Changing a minibinder against a MIP18 family-like protein

The target is a MIP18 family-like domain-containing protein from Lactobacillaceae, and the sequence used here may be just one domain of it. The binder is a helical minibinder of 66 residues.

Target sequence: MVDEMKKTESTDELESLQDRILGQLSKVIDPELRVDLVNLGLIYGVSLEDKICTVKMTLTTMGCPISQMLEQLIQSALEQLPEIDQVKINLVWYPAWSPEKMSRTARMALGFYR

Starting binder: GPYAGLSEEEQEELLEELEERIEELVEAGDDEAVKRIIREVRKVPDAKWVADNLNFYFMLLKRRRQ

Predicted complex (target, then binder):
């Protein structure tokens, strides 16, 4: 009984951390599209090891280099979390970004009705 | 179990396969089935990375519905 409760609390702590990481990434606004990275569907995953958070992400144009401004915004947002000392960006092009990866709200805001 | 001692390549393949399965379940509104899948993967030795990635992807998919 006690052991089952402890296991549940550990899982809740992981979900809390992932939610807080998503929350911080939601504060990072793409300067051209004026929508945050999470609602744009640019974030493909995150991992955290030894206080180094690696962000797996893409951009709306294949092969485009990530701007220094966007890198700094991501780093500044995630470093607000005590679990994160360093941020690394893993820029990937598969799967290719498409408007279907945006939240419904972002698609409506940017005119992707279908 | 079938996931013991997964190589990096095997972990990536498992992640891709399960991401597709989770996408179908989220579209069907069966979030509890997704949670069960993630719990079962988390029980497998050397599958923590896969489980953590699936949980994060699940959170992204839920935001896409909104």
């Amino acid at each position: 009984m006690v052991d089952e409760m402890k296991k549940t609390e550990s899982t809740d702590e992981l979900e809390s951390l992932q939610d807080r990481i998503l929350g911080q990434l939601s504060k990072v606004i793409d300067p051209e599209l004026r929508v945050d990275l999470v609602n744009l569907g640019l974030i493909y995953g995150v991992s955290l090891e030894d206080k180094i958070c690696t962000v797996k992400m893409t951009l709306t144009t294949m092969g485009c280099p990530i701007s220094q401004m966007l890198e700094q915004l991501i780093q500044s947002a995630l470093e607000q979390l005590p679990e994160i000392d360093q941020v690394k960006i893993n820029l990937v092009w598969y799967p290719a970004w498409s408007p279907e990866k945006m939240s419904r709200t972002a698609r409506m805001a940017l005119g992707f009705y279908r | 179990g079938p996931y013991a001692g997964l190589s990096e390549e095997e972990q990536e393949e498992l992640l891709e396969e399960l991401e597709e399965r989770i996408e179908e379940l989220v579209e069907a509104g069966d979030d509890e089935a997704v949670k069960r899948i993630i719990r079962e993967v988390r029980k497998v030795p050397d599958a923590k990375w896969v489980a953590d990635n699936l949980n994060f992807y699940f959170m992204l998919l839920k935001r896409r519905r909104q």

The site spans a target helix bearing Q18, D19 and L22, a neighbouring loop and strand bearing I43, G45 and V46, and a stretch from K101 to T105. The starting binder meets it mainly with helix 3. All structures and binding effects described here are computed, and none has been measured.

Each step changes the reference, meaning the best design so far, and is compared with it. Changes are always to the binder, and the starting binder is the first reference.

Step 1. What does M to N at position 59, in helix 3, do? Result: The modelled interaction gets weaker, and the reference stays. Binder M59 lies against target Q18, D19 and L22, whereas the variant has no reliably placed complex. Asparagine is shorter and more polar, so it probably cannot cover this face of the target helix as the flexible methionine does.

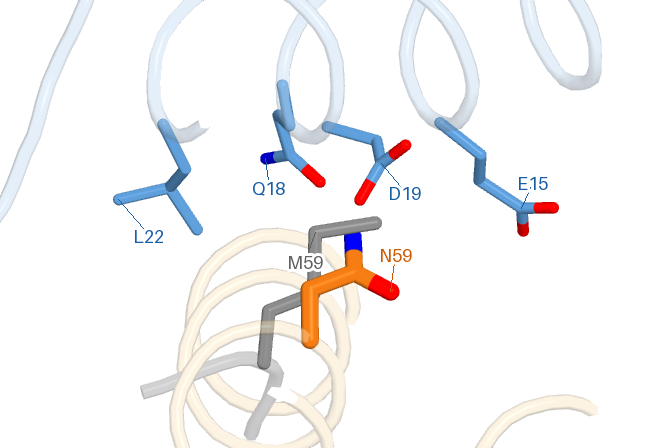
M to N at position 59 beside target E15, Q18, D19 and L22, with the old side chain gray, the new one orange and target residues blue. In every panel, a dashed line is a polar contact in that particular model; a bond that most other predictions lack is treated as absent in the text.

Step 2. How does F to I at position 56, also in helix 3, fare? Result: It is predicted to be very damaging and is dropped. Binder F56 nestles among target Q18, L22, I43, G45 and V46, between helix and strand. With isoleucine, the binding position becomes uncertain. Being hydrophobic is apparently insufficient here, and the broad, flat ring may be needed to span the gap.

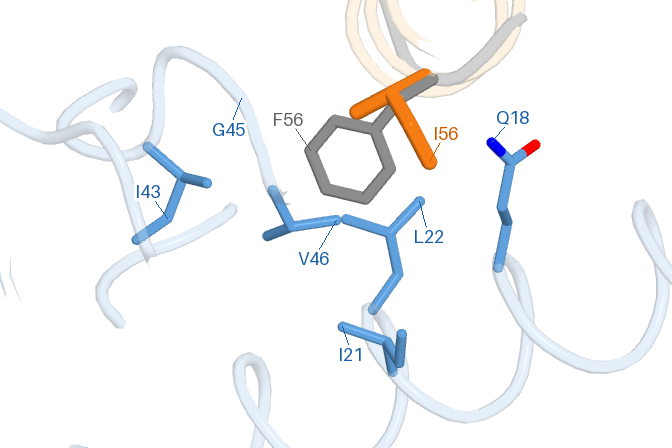
F to I at position 56, overlaid on the earlier pose, with target Q18, L22, I43, G45 and V46.

Step 3. What follows from R to E at position 63, late in helix 3? Result: The change is expected to enhance affinity, and the variant becomes the reference. Binder R63 rests on target L22, and E63 keeps that contact while also reaching target V38. The added packing may help, although these nonpolar contacts do not explain why reversing the charge should be favorable.

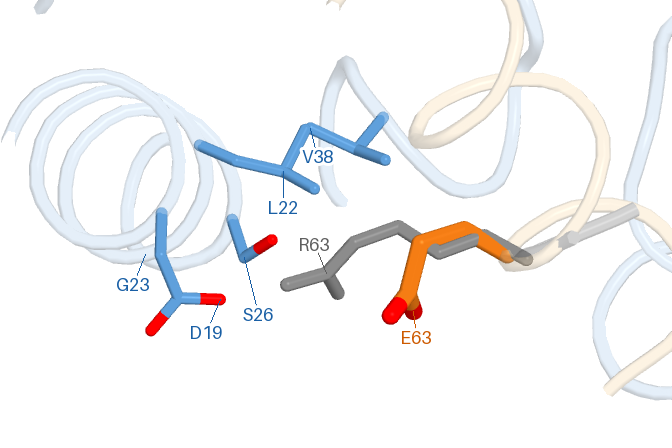
R to E at position 63, with target D19, L22, S26 and V38.

Step 4. What is the effect of N to A at position 55, in helix 3? Result: The modelled interaction gets much weaker, so the reference stands. Binder N55 forms a hydrogen bond to target Q18, which the methyl side chain of alanine cannot make, and the variant finds no dependable docking. The reference, as it is currently seated, seems to rely on that bond.

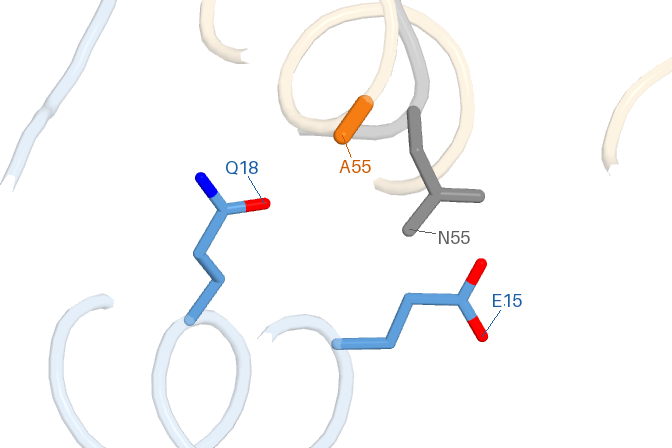
N to A at position 55, with target E15 and Q18.

Step 5. What happens with N to Y at position 55, F to W at position 56 and L to Y at position 60 together? Result: The trio is expected to reduce affinity sharply and is not kept. In the reference, binder N55 bonds to target Q18, F56 fills the space between target helix and strand, and L60 touches target L22, I43 and Y44. The variant cannot be placed with confidence. Larger rings along one face of helix 3 may crowd the interface, but no single change can be blamed.

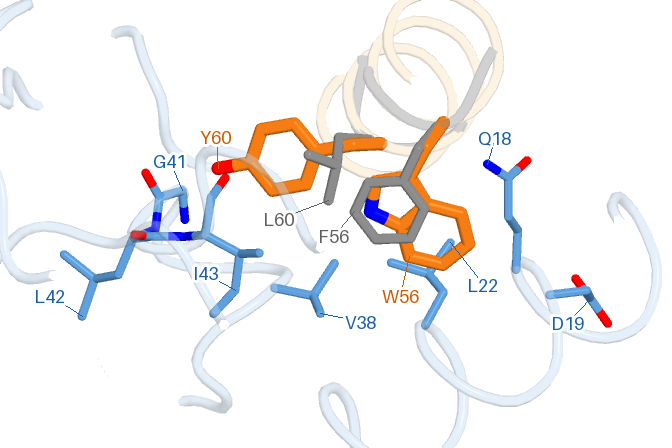
F to W at position 56 and L to Y at position 60, overlaid on the earlier pose, with target Q18, L22, V38 and I43.

Step 6. What about N to T at position 55? Result: This is predicted to be highly damaging, and the reference is unchanged. No trustworthy complex emerges to show a replacement for the bond from binder N55 to target Q18. Threonine can form hydrogen bonds, but its hydroxyl sits closer to the backbone than the amide of asparagine and may fall short in this arrangement.

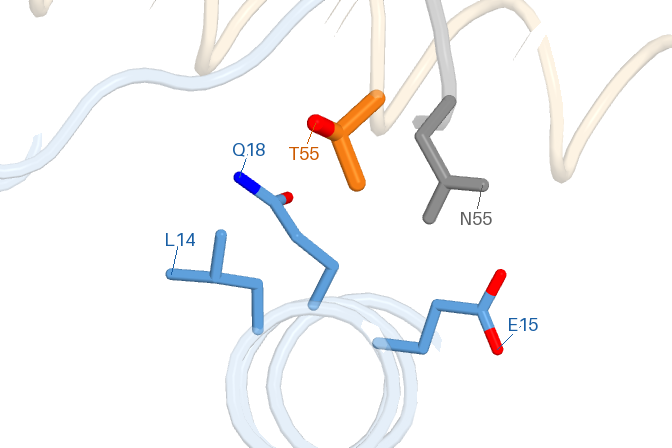
N to T at position 55, with target L14, E15 and Q18.

Step 7. What comes of combining D to Y at position 31 and K to R at position 35, both in helix 2, with N to A at position 55? Result: The modelled interaction gets much stronger, and all three changes enter the reference. The binder shifts on the target. Binder R35 packs against target E15 and forms a salt bridge with it, where K35 had no lasting contact. A55 gives up the hydrogen bond and sits against target L14 and Q18, while position 31 has no steady contact before or after. Helix 2 also engages through I38, R39 and R42, which meet target T11, E9 and the S10 backbone respectively. In exchange, binder D52 leaves target L14, L60 leaves Y44 and E63 loses its packing with L22. Alanine alone was unfavorable in step 4, so its value appears to depend on the accompanying changes and the new seating.

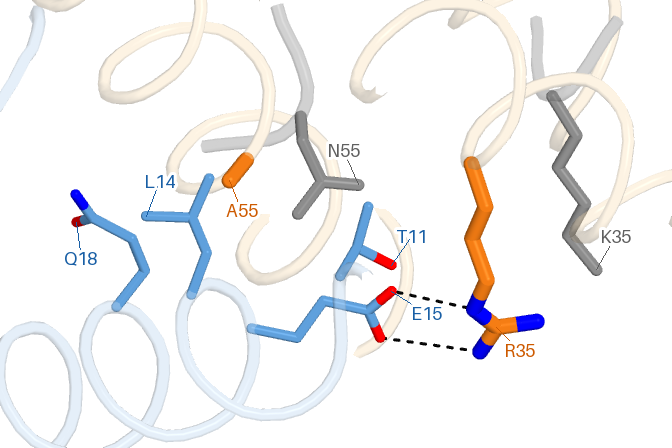
N to A at position 55 and K to R at position 35, with target T11, L14, E15 and Q18.

Step 8. How does E to R at position 63, restoring the original residue, turn out? Result: It is predicted to be advantageous and is carried forward. Binder E63 now only grazes target L22, S26 and V38. R63 lies against L22, forms a salt bridge with target D19 and hydrogen bonds to its backbone. Binder F56 also gains target Y44 and L60 gains L22, though M59 leaves Q18. The contrast with step 3 suggests that arginine pays off once the shifted binder lets it reach the acidic D19.

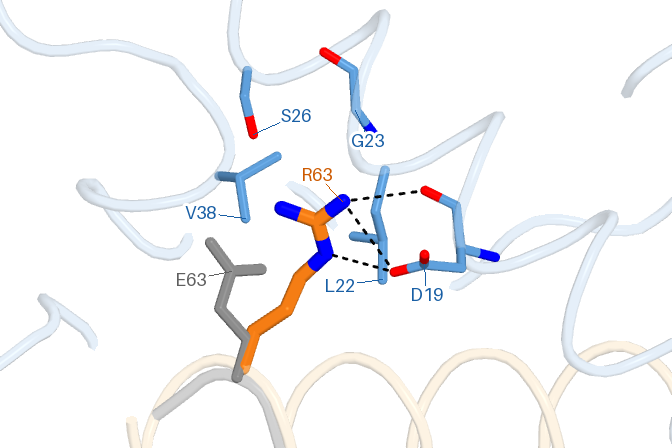
E to R at position 63, with target D19, L22, S26 and V38.

Step 9. What does K to E at position 43, in helix 2, do? Result: It is predicted to be tolerated, with about the same outcome, and the reference keeps K43. Neither side chain holds a steady contact with the target, which probably explains why reversing the charge matters so little.

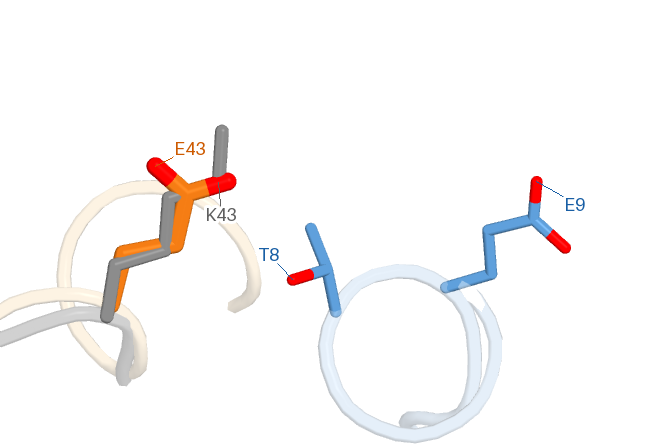
K to E at position 43, with target T8 and E9.

Step 10. How do R to K at position 39, F to R at position 56 and R to K at position 64 fare together? Result: The modelled interaction gets far weaker, and the set is discarded. In the reference, binder R39 touches target E9, F56 lies between target L22 and the strand, and R64 bonds to the backbones of target V38 and K101. The variant has no well-defined placement. Putting a charge into the largely nonpolar seat of F56 is a plausible cause, but the lysines, with their more limited hydrogen bonding, may contribute.

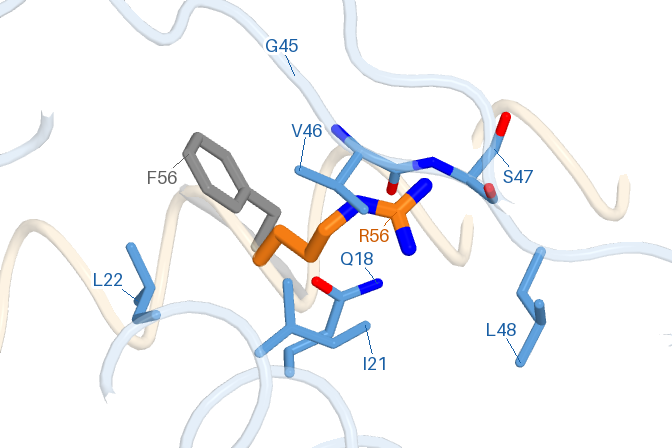
F to R at position 56, overlaid on the earlier pose, with target Q18, L22, G45, V46 and L48.

Step 11. What follows from D to E at position 52, in helix 3? Result: This is expected to reduce affinity and is not adopted. Binder D52 touches target S47, hydrogen bonds to the backbone of target L48, and bonds through its own backbone to target Q18. E52 retains only the S47 contact, and neighbouring binder N53 loses target G45 and V46. The charge is the same, so the extra methylene probably upsets a close fit against the strand.

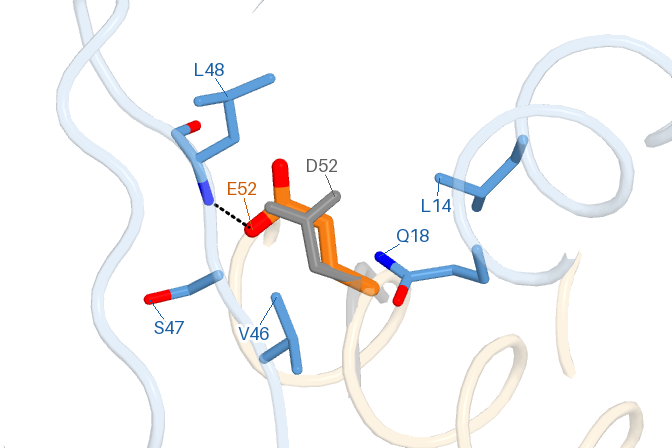
D to E at position 52, with target Q18, V46, S47 and L48.

Step 12. What is the effect of R to Q at position 35? Result: The change is predicted to be strongly damaging, so R35 stays. Neutral Q35 loses the salt bridge with target E15 and finds no stable partner. The binder moves, and although its M59 gains target Q18, I38 leaves T11, R42 leaves L14 and D52 loses its bond to Q18. This single change suggests that R35 helps hold the arrangement first seen in step 7.

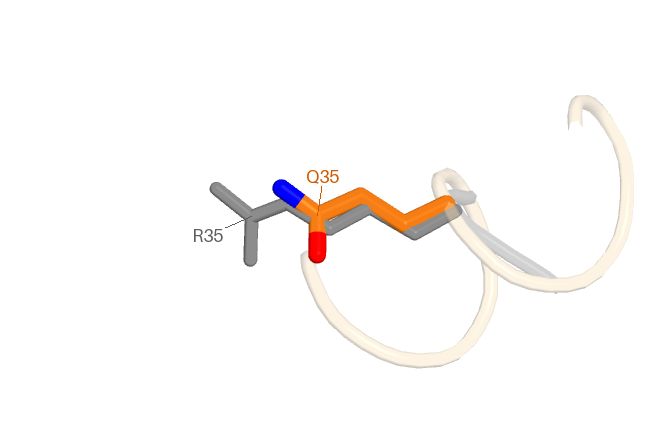
R to Q at position 35, with the old binder overlaid on the new pose and no target residue near enough to draw.

Step 13. What about D to P at position 52? Result: The modelled interaction gets much weaker, and the reference holds. The variant's position on the target is unresolved. Proline has no carboxylate to bond to the backbone of target L48, and its ring may also distort helix 3 where binder D52 approaches target Q18 and S47.

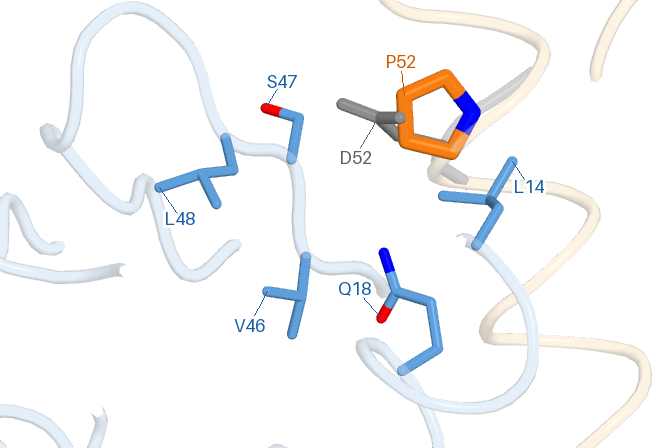
D to P at position 52, overlaid on the earlier pose, with target Q18, S47 and L48.

Step 14. What happens with R to E at position 35, A to L at loop position 47 and N to T at position 53? Result: Together they are expected to reduce affinity greatly, and none is kept. Binder E35 loses target E15, which it would tend to repel, and T53 loses the packing of N53 against target G45 and its bond to the V46 backbone. Position 47 has no steady contact either way. The binder shifts and its R42 pairs with E15, but I38, R42 and D52 lose the same contacts as in step 12. That resemblance points toward position 35, without clearing the other changes.

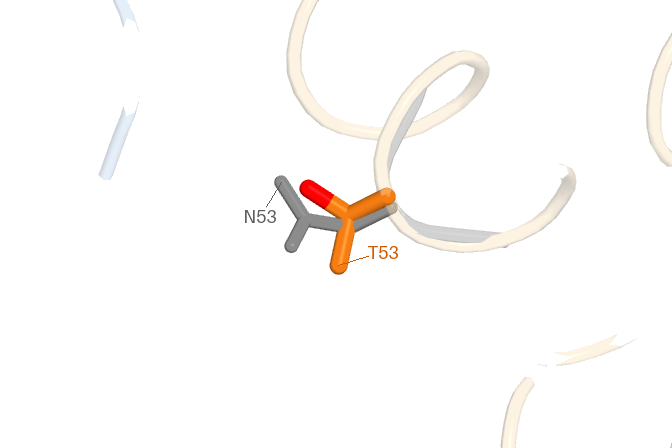
N to T at position 53, with the old binder overlaid on the new pose and no target residue near enough to draw.

Step 15. What comes of E to A at position 16 in helix 1, N to G at position 53 and M to N at position 59? Result: The combination is predicted to be very damaging and is set aside. Binder A16 loses a faint contact with target Y94, and G53 loses hold of the target strand. Where M59 lay against target E15 and D19, N59 keeps D19 and hydrogen bonds to Q18 and the E15 backbone. Binder D52 trades target S47 for L14, F56 gains a backbone bond to Q18, and I38 and R42 leave T11 and L14. The new bonds apparently do not repay these losses, and glycine may also loosen helix 3.

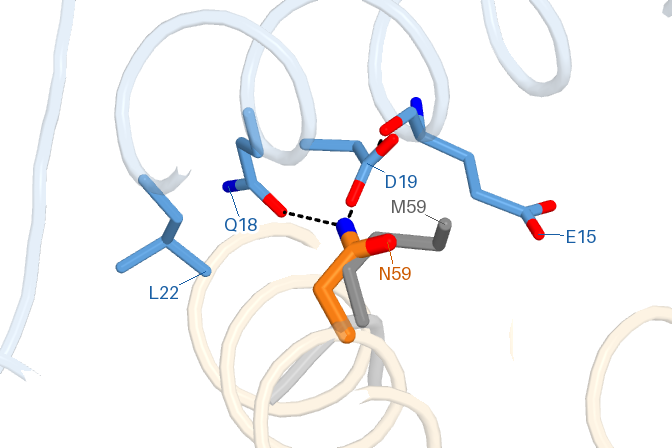
M to N at position 59, with target E15, Q18, D19 and L22.

Step 16. How does F to R at position 58, in helix 3, turn out? Result: The modelled interaction gets far weaker, so F58 remains. Its ring rests against target E15, and with arginine no convincing complex forms. A positive charge might seem to suit a glutamate, but binder R35 and K62 lie by E15 too. Another may crowd them while removing useful aromatic packing.

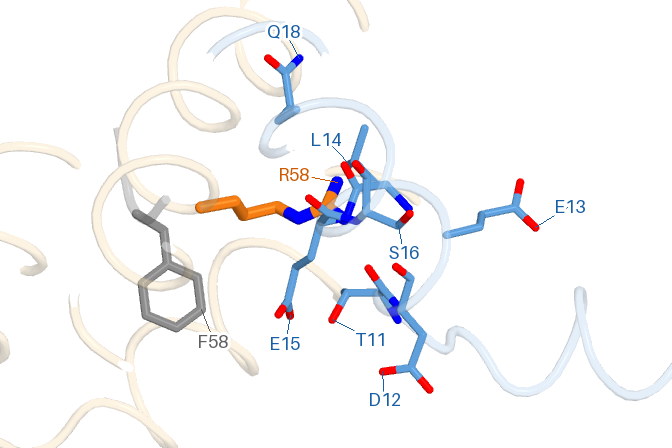
F to R at position 58, overlaid on the earlier pose, with target T11, L14, E15 and Q18.

Step 17. What do R to F at position 35, W to F at position 49 and F to N at position 56 do together? Result: A large reduction in affinity is expected, and the reference stands. The variant cannot be docked reliably. It lacks both the charge that pairs with target E15 and the ring that fits between target helix and strand, and steps 12 and 2 suggest either loss could suffice. Binder W49 only brushes target S47, and its part is unclear.

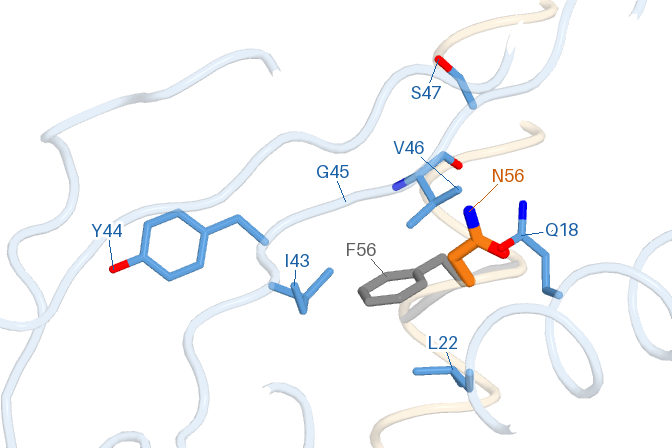
F to N at position 56, overlaid on the earlier pose, with target Q18, L22, I43, Y44, G45 and V46.

Step 18. What is the effect of D to T at position 52? Result: It is predicted to be highly damaging and is dropped. Binder T52 merely skims target L14 and Q18, losing the hydrogen bonds of D52 and its contact with target S47. Farther along the helix, binder R64 loses target S103 and its bond to the V38 backbone. Taken with glutamate and proline, this suggests that the site needs both the length and the carboxylate of aspartate.

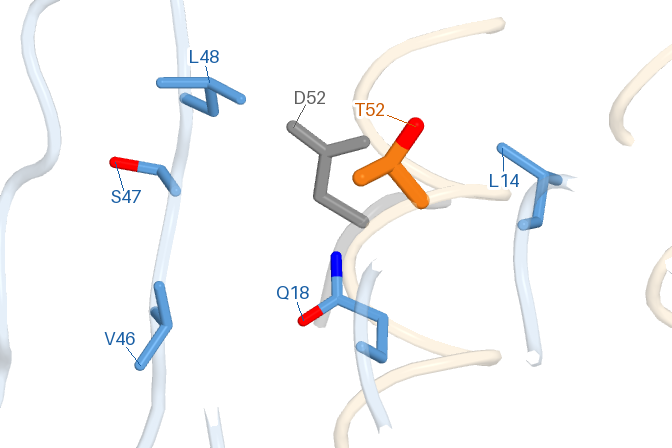
D to T at position 52, with target L14, Q18, S47 and L48.

Step 19. How do K to N at position 43, N to L at position 53 and R to Q at position 63 fare together? Result: The modelled interaction gets much weaker, and the reference is retained. The variant's placement is uncertain. Binder K43 has no steady contact to lose, but L53 lacks the amide that bonds to the backbone of target V46, and Q63 cannot form a salt bridge with target D19. These are the likelier causes, though their shares cannot be separated.

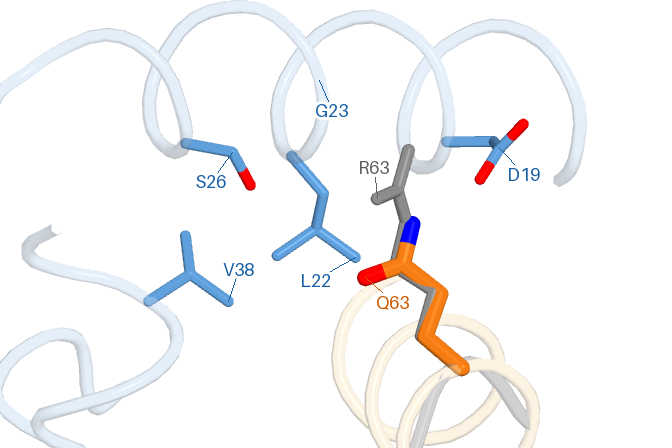
R to Q at position 63, overlaid on the earlier pose, with target D19, L22, S26 and V38.

The best design overall is the reference from step 8. It differs from the start by D to Y at position 31, K to R at position 35 and N to A at position 55, with position 63 back at arginine. Its modelled interaction is much stronger than that of the starting binder, and its interface is predicted with confidence.

Final binder: GPYAGLSEEEQEELLEELEERIEELVEAGDYEAVRRIIREVRKVPDAKWVADNLAFYFMLLKRRRQ

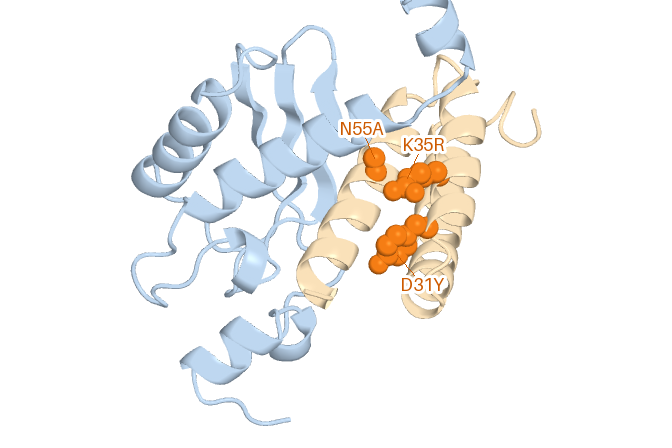
The whole final complex, with the target pale blue, the binder pale orange and side chains that differ from the start as orange spheres.

For this target, the predictions favor a phenylalanine at binder position 56, seated among target Q18, L22 and I43 to V46, with nonpolar F58 and M59 against the target helix and L60 against L22. They favor arginines at positions 35 and 63, paired with target E15 and D19, and short polar side chains, D52 and N53, that bond to the backbone of the target strand. Binder K62 also pairs with E15, I38, R39 and R42 meet the target between E9 and L14, and R64 bonds to the backbones of target V38 and K101, though none of these was changed alone. Positions 55 and 63 depend on context: A55 and R63 suit the final arrangement, whereas N55 and E63 are preferred in the earlier one.

The predictions disfavor replacing the ring at position 56, removing the positive charge at 35, putting glutamate, threonine or proline at 52, adding an arginine at 58, or exchanging M59 for asparagine.